# Tuning a nanobody against a Bacteroides lanthionine synthetase C-like protein

The target is a lanthionine synthetase C-like protein from Bacteroides, possibly just one domain of it. The site spans helices and loops bearing acidic, basic and hydrophobic side chains.

Target sequence: MMNQIVLRQIADFQMLNGSFNSNLGLFNGKMGIALFFFFYAQSVHCDLYEEFAGELLDDICNNLSTHLPITFGDGLCGIGWGVEFMKRQGFIEGETDEILYEIDMRIMERDLRRISDISFETGLEGIVTYIQSRINSSRVIRNRQPYDCTYLMELETACQKADISYNLNQYDMDEVWNRVLRLFSSSFTQDEKDSWKKGLTIIGANYE

Starting nanobody: EVQLVESGGGLVQAGGSLRLSCVASGITVSSNPLAWYRQPPGNERDWVATIRGTKTRYADSVKGRFTVSRDNAKNTLYLQMNSLEPEDTATYYCWDTRREIWGQGTLVTVSS

Modelled complex:
């Protein structure tokens, strides 16, 4: 009951204001807000919220023509990871391969061995996390993966230098989601613009 | 352990109909997003349809001809295929989206 009231207040605020957020990313932008509305729509059995989440996704796709950073927090890797996560949750299906392939191509334009920021949100660890999600998803569905062997060798080199664990066979999307939720929990504010993060920690936690 | 077992495939003439079944164990079909995929001979698996809660979605190539449904009492997912065409020939798979588990597949052959 208390959580339902809080979630409704979050949804009401974000319905009015979320589309005006200029950030497209997972941590502070429209991708995160869209995830909240997919979970909320499922929770309250209301198509209106799912339609709004879809509108946010359309806006993200239409703005990929801008030069977004490749980071996990608020860049292409976070957007791509969000798409993979939504597919696994059954929130979206169908034509996502074109957008994910575009993201993969933009990532492969970067020499990962030259990235000095090794952090999850803005650096190499986050990029690796997205690449792992793509390889895992592609192997399960298509028995192939989008990154060429030379790129993967360079990635392994970059991971070794940065002391980042790189194991394509042990990727666990639920562990990544739990990490994201913990980061959201540690960054709560009383600002209603960020309220969807609190909403996700309520309705997105312990999803089985 | 989660298992998905498809059945109902076979040989059918163009214009005919066929209903596929996917019996689930280890999960509940009513509370899990499930999908149908198909793999034409010599090709990659293609998405066909998804059911999540009360919502269904279909690939453009099957809209209006195929219907996904479920029977919660039997824990079974169905794919009703009408107005079948030779290009519908494929092995059809049931897919648990969250657990990333495939069934063994059931072959549908549509003859002209």

Numbering is sequential along each chain, not an antibody scheme. All structures and binding changes here are computed predictions, not observations. Each step mutates the template, meaning the best design so far, and is compared with it.

## Step 1

The binder gets K to Y at position 55 (CDR2) and R to G at position 98 (CDR3). K55 salt-bridges target D47 and touches target E50; R98 hydrogen-bonds target R88 through its backbone and rests against target Y207. The binder is now predicted to bind far less readily. No reliable pose emerges, and either loss could be responsible.

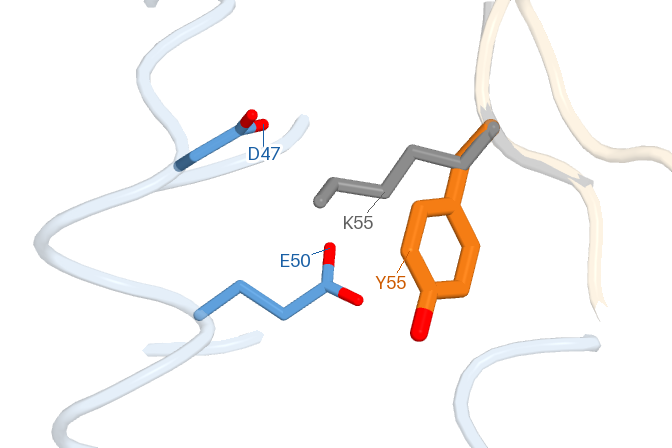
K55Y overlaid on the template's pose near target D47 and E50, with the old side chain gray, the new orange and target residues blue. Dashes in these pictures mark polar contacts in a single prediction; the text counts only contacts that most of the models share.

## Step 2

Next come R to H at position 57 (CDR2) and E to L at position 100 (CDR3). R57 touches target E93, and E100 hydrogen-bonds target N136. Predicted affinity stands far below the template's. The placement is uncertain, but histidine is mostly uncharged and leucine's side chain cannot hydrogen-bond.

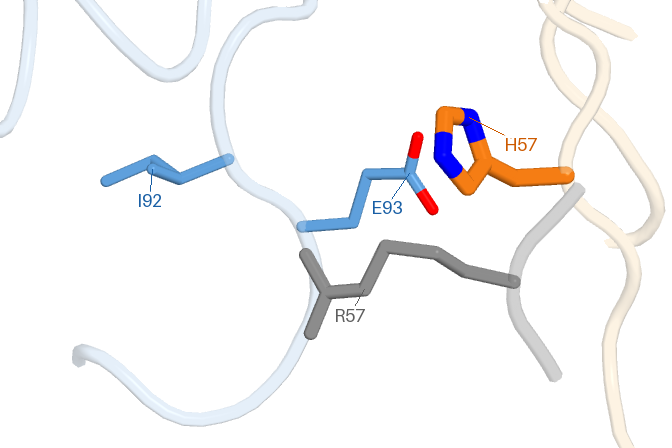
R57H beside target I92 and E93.

## Step 3

R to L at position 98 comes alone, replacing the arginine against target R88 and Y207. The predicted effect on binding is unfavorable, with no dependable pose. Leucine could make the same backbone bond, so arginine's reach or polar tip probably matters.

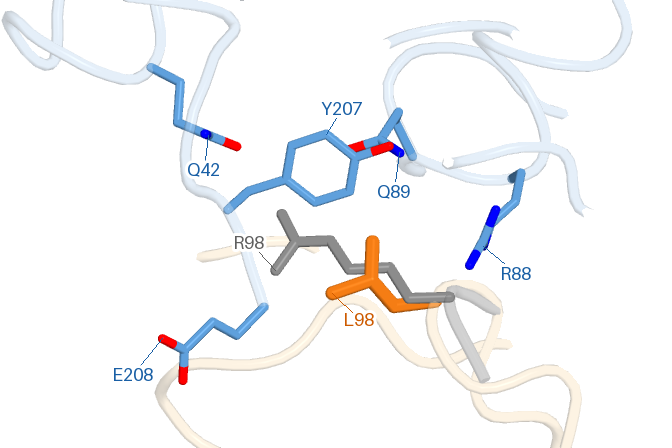
R98L near target R88, Q89 and Y207.

## Step 4

K to H at position 55 joins R to M at position 98, replacing the partners of target D47 and Y207. With these included, the binder is expected to underperform the template badly. Its position is unresolved; losing both positive charges may contribute.

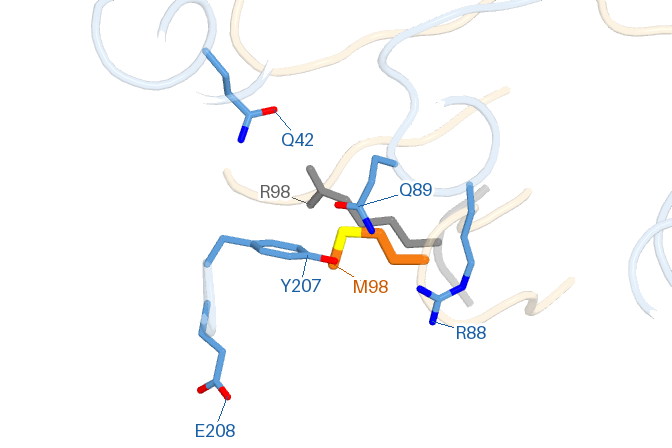
R98M near target R88, Q89 and Y207.

## Step 5

This step pairs P to L at position 33 (CDR1) with R to F at position 98. P33 grazes target Q89 and G90, while R98 meets target R88 and Y207. The thing to know is that the modelled interaction weakens greatly. Without a trustworthy pose, the cause stays open.

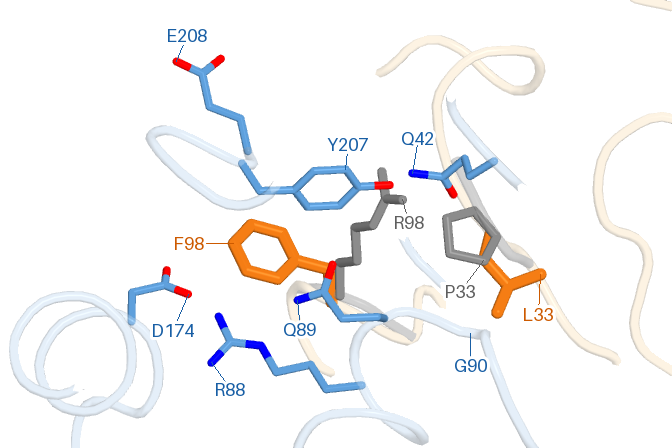
R98F and P33L overlaid on the template's pose near target R88, Q89, G90 and Y207.

## Step 6

The mutation is R to F at position 52 (CDR2). R52 salt-bridges target E50, hydrogen-bonds the target G90 backbone and lies against G90 and F91. Predicted binding comes far less readily, and no pose is convincing. Phenylalanine offers bulk but neither polar interaction, which likely explains the drop.

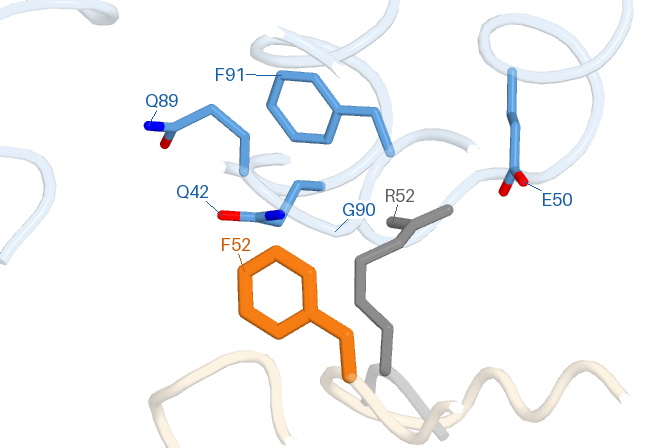
R52F near target E50, G90 and F91.

## Step 7

Here it is W to F at position 95 (CDR3), where tryptophan touches target V140 and I141. Predicted affinity stands above the template's, so this becomes the new template. F95 keeps only V140, but binder T97 gains a hydrogen bond to the target R88 backbone and binder E100 reaches V140. The smaller ring may let CDR3 settle closer.

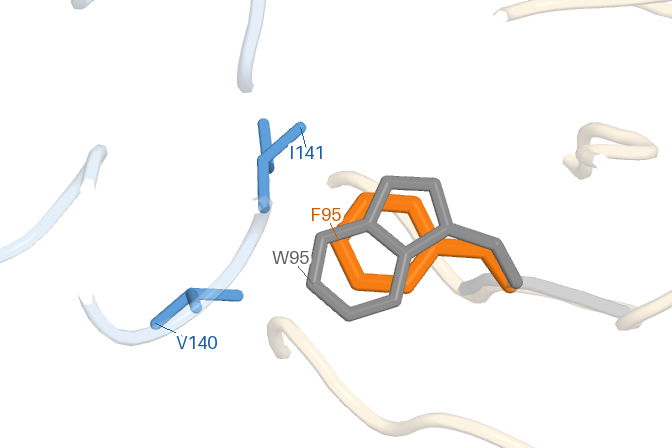
W95F beside target V140 and I141.

## Step 8

R to Y at position 57 replaces an arginine that now salt-bridges target E50 and E93. The computed effect on binding is unfavorable. Tyrosine hydrogen-bonds E50 but loses E93, while binder R98 trades target Y207 for a bond to the E208 backbone. A neutral hydroxyl seems a poor substitute for charge between two glutamates.

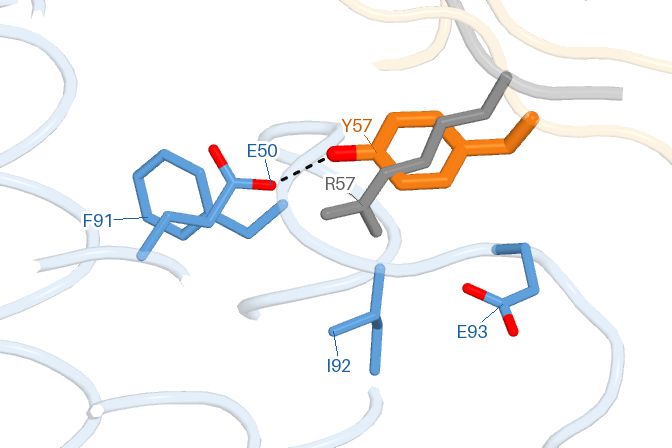
R57Y near target E50 and E93.

## Step 9

T to A at position 50 (CDR2) accompanies T to R at position 97 (CDR3). T50 touches target E93; T97 touches target R88 and hydrogen-bonds its backbone. With both included, predicted binding tracks the template closely, and neither is kept. A50 still touches E93, and R97 salt-bridges it. Losing the T97 hydrogen bond and binder E100's contact with R88 may cancel that gain.

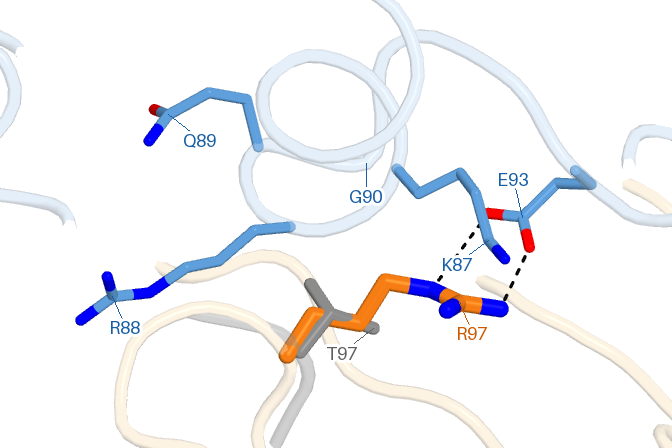
T97R near target R88 and E93.

## Step 10

R to L at position 52 and R to N at position 57 replace arginines that both salt-bridge target E50, with R57 also reaching target E93. The pair greatly weakens the predicted interaction. No credible pose remains, consistent with this acidic patch needing positive partners.

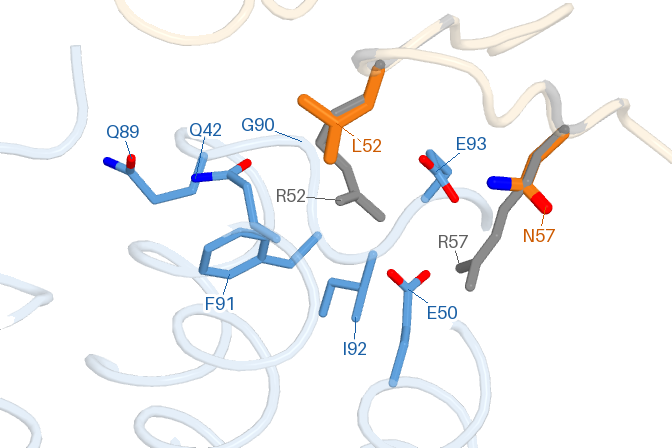
R52L and R57N overlaid on the template's pose near target E50, G90 and E93.

## Step 11

Now take P to I at position 33 and R to T at position 98. P33 touches target Q89, and R98 hydrogen-bonds target R88, Q89 and Y207. The binder is predicted to bind much less readily, in no well-defined orientation. Threonine is probably too short to span those partners, though isoleucine may also hurt.

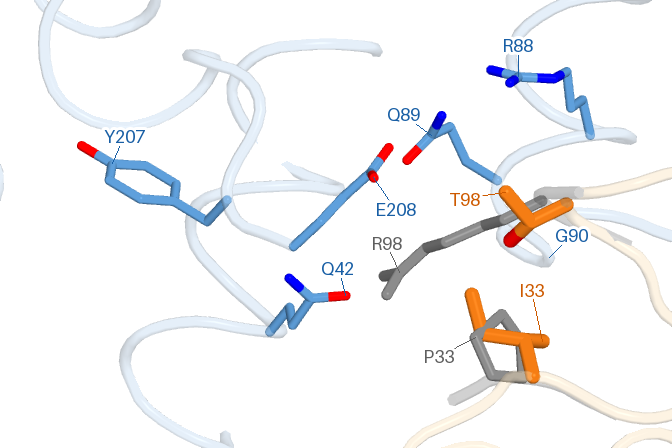
R98T and P33I near target R88, Q89 and Y207.

## Step 12

K to N at position 55 comes with R to F at position 98. K55 salt-bridges target D47 and E50; R98 bonds to target R88, Q89 and Y207. Predicted affinity falls below the template's. F98 keeps the backbone bonds to R88 and touches target Q89 and D174, but N55 only brushes target Q42 and H45. Binder R52 also leaves E50 for Q42, so lost charge pairing is a plausible cause.

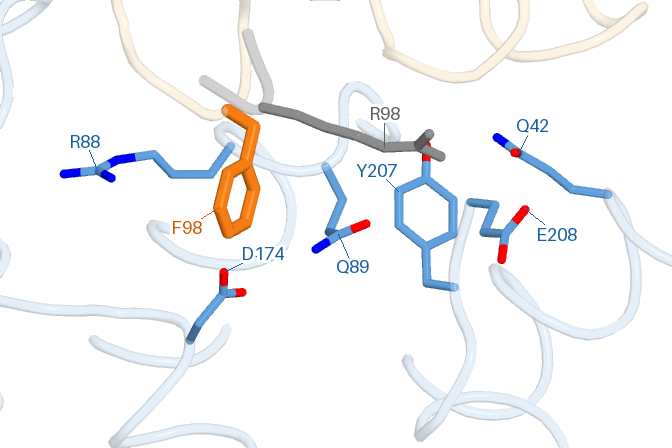
R98F near target R88, Q89, D174 and Y207.

## Step 13

The mutations are V to S at position 29 (CDR1) and T to S at position 50. V29 has no lasting target contact, and T50 touches target E93. The predicted effect is favorable, and both enter the template. S29 stays clear, S50 keeps E93, and binder P33 gains target G90, while binder T97 and R98 lose hydrogen bonds to target R88 and Q89, respectively. These contacts do not explain the gain.

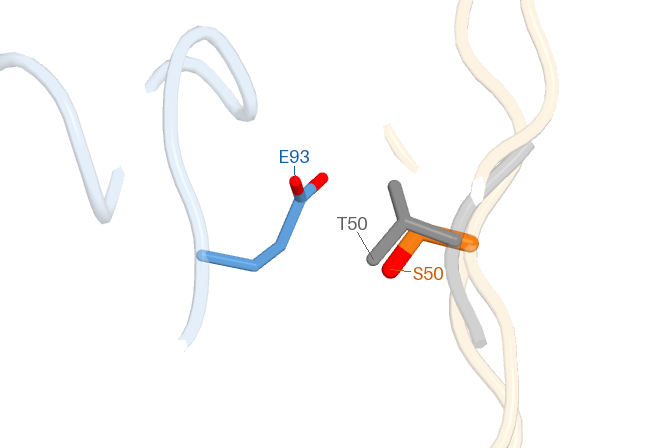
T50S beside target E93.

## Step 14

G to R at position 53 (CDR2) joins R to Y at position 57. G53 makes no steady contact, whereas R57 salt-bridges target E50 and E93. Carrying both, the binder should fall far short of the template in predicted binding. R53 hydrogen-bonds target H45 and Y57 bonds to E50, but the salt bridges at 57 vanish and binder W102 loses target I141. As in step 8, the missing charge at 57 is a suspect.

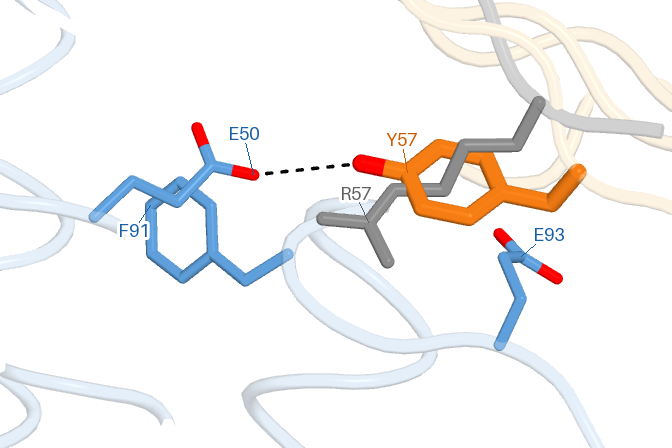
R57Y near target E50, F91 and E93.

## Step 15

I to L at position 27 (CDR1) is paired with K to N at position 55. I27 has no consistent target contact; K55 salt-bridges target D47 and E50. The modelled interaction weakens sharply. L27 stays off the target, and N55 merely hydrogen-bonds E50. The lost salt bridges are the likelier cause, although the mutations are not separated.

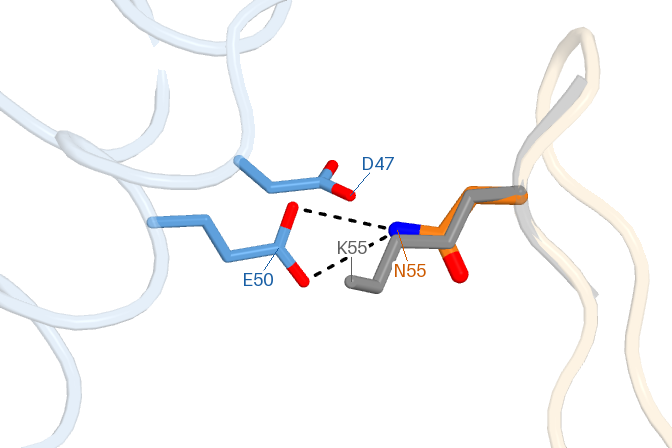
K55N near target D47 and E50.

## Step 16

This step makes G to N at position 53 and E to Q at position 100. G53 lacks stable contacts, and E100 touches target R88 and V140. The binder is predicted to bind more readily, so both join the template. N53 skims target Q42, and Q100 keeps both contacts while hydrogen-bonding target N136. In the framework, binder E44 salt-bridges target R144 and the binder R45 backbone bonds to target R142. A neutral amide may suit the partly hydrophobic surroundings of position 100, but either mutation could be helping.

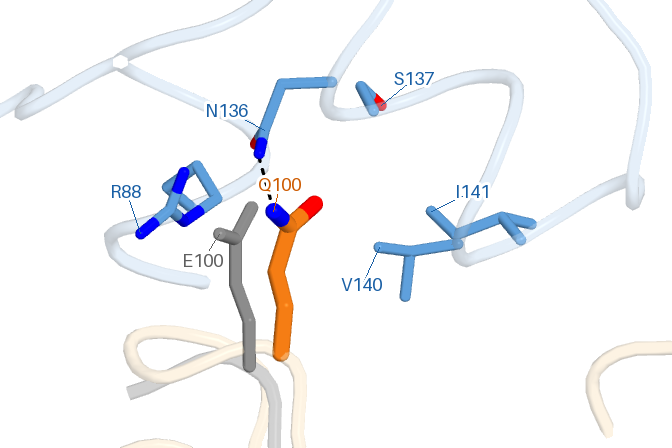
E100Q near target R88, N136 and V140.

## Step 17

F to S at position 95 goes with Q to M at position 100. Both old residues touch target V140, and Q100 also hydrogen-bonds target N136. Predicted affinity stands far below the template's. No firm pose results, perhaps because serine covers V140 poorly and methionine cannot replace the amide.

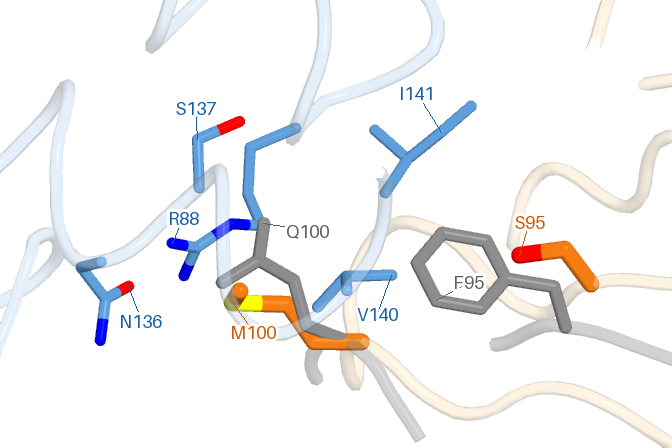
Q100M and F95S near target N136, V140 and I141.

## Step 18

S to Y at position 50 accompanies R to Y at position 57. Both old residues touch target E93, and R57 salt-bridges it and target E50. The computed effect on binding is strongly unfavorable, leaving the orientation uncertain. Two rings may crowd E93, on top of the lost charge.

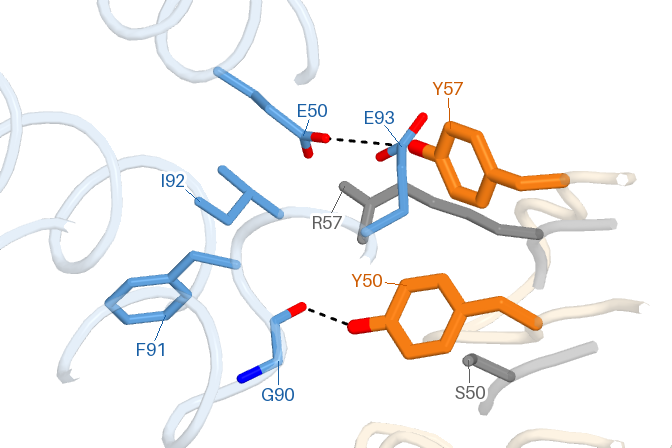
R57Y and S50Y near target E50, F91 and E93.

## What this target wants

The best design comes from step 16 and carries V29S, T50S, G53N, W95F and E100Q. It has a confidently modelled interface and is predicted to bind far better than the start.

Final sequence: EVQLVESGGGLVQAGGSLRLSCVASGITSSSNPLAWYRQPPGNERDWVASIRNTKTRYADSVKGRFTVSRDNAKNTLYLQMNSLEPEDTATYYCFDTRRQIWGQGTLVTVSS

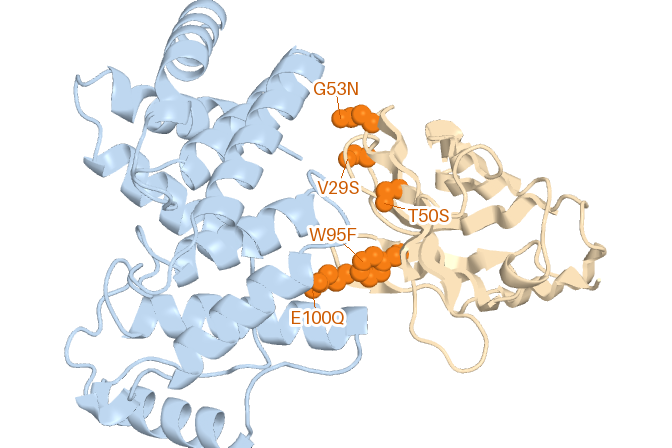
The final complex, with the target pale blue, the binder pale orange and the mutated side chains as orange spheres.

The predictions favor long, positive side chains at binder positions 52, 55 and 57, facing target D47, E50 and E93. They also favor R98, whose backbone bonds to target R88; every variant replacing it fares worse.

Around target V140 and I141, they favor phenylalanine over tryptophan at binder position 95, with framework W102 alongside. Binder E44 pairs with target R142 and R144. A small residue at binder position 50 and glutamine at 100 look suitable, though neither is tested alone.

The things to avoid, going by the predictions, are neutralizing the basic CDR2 residues, replacing R98 and, less certainly, putting a bulky ring at 50 or a hydrophobic side chain at 100.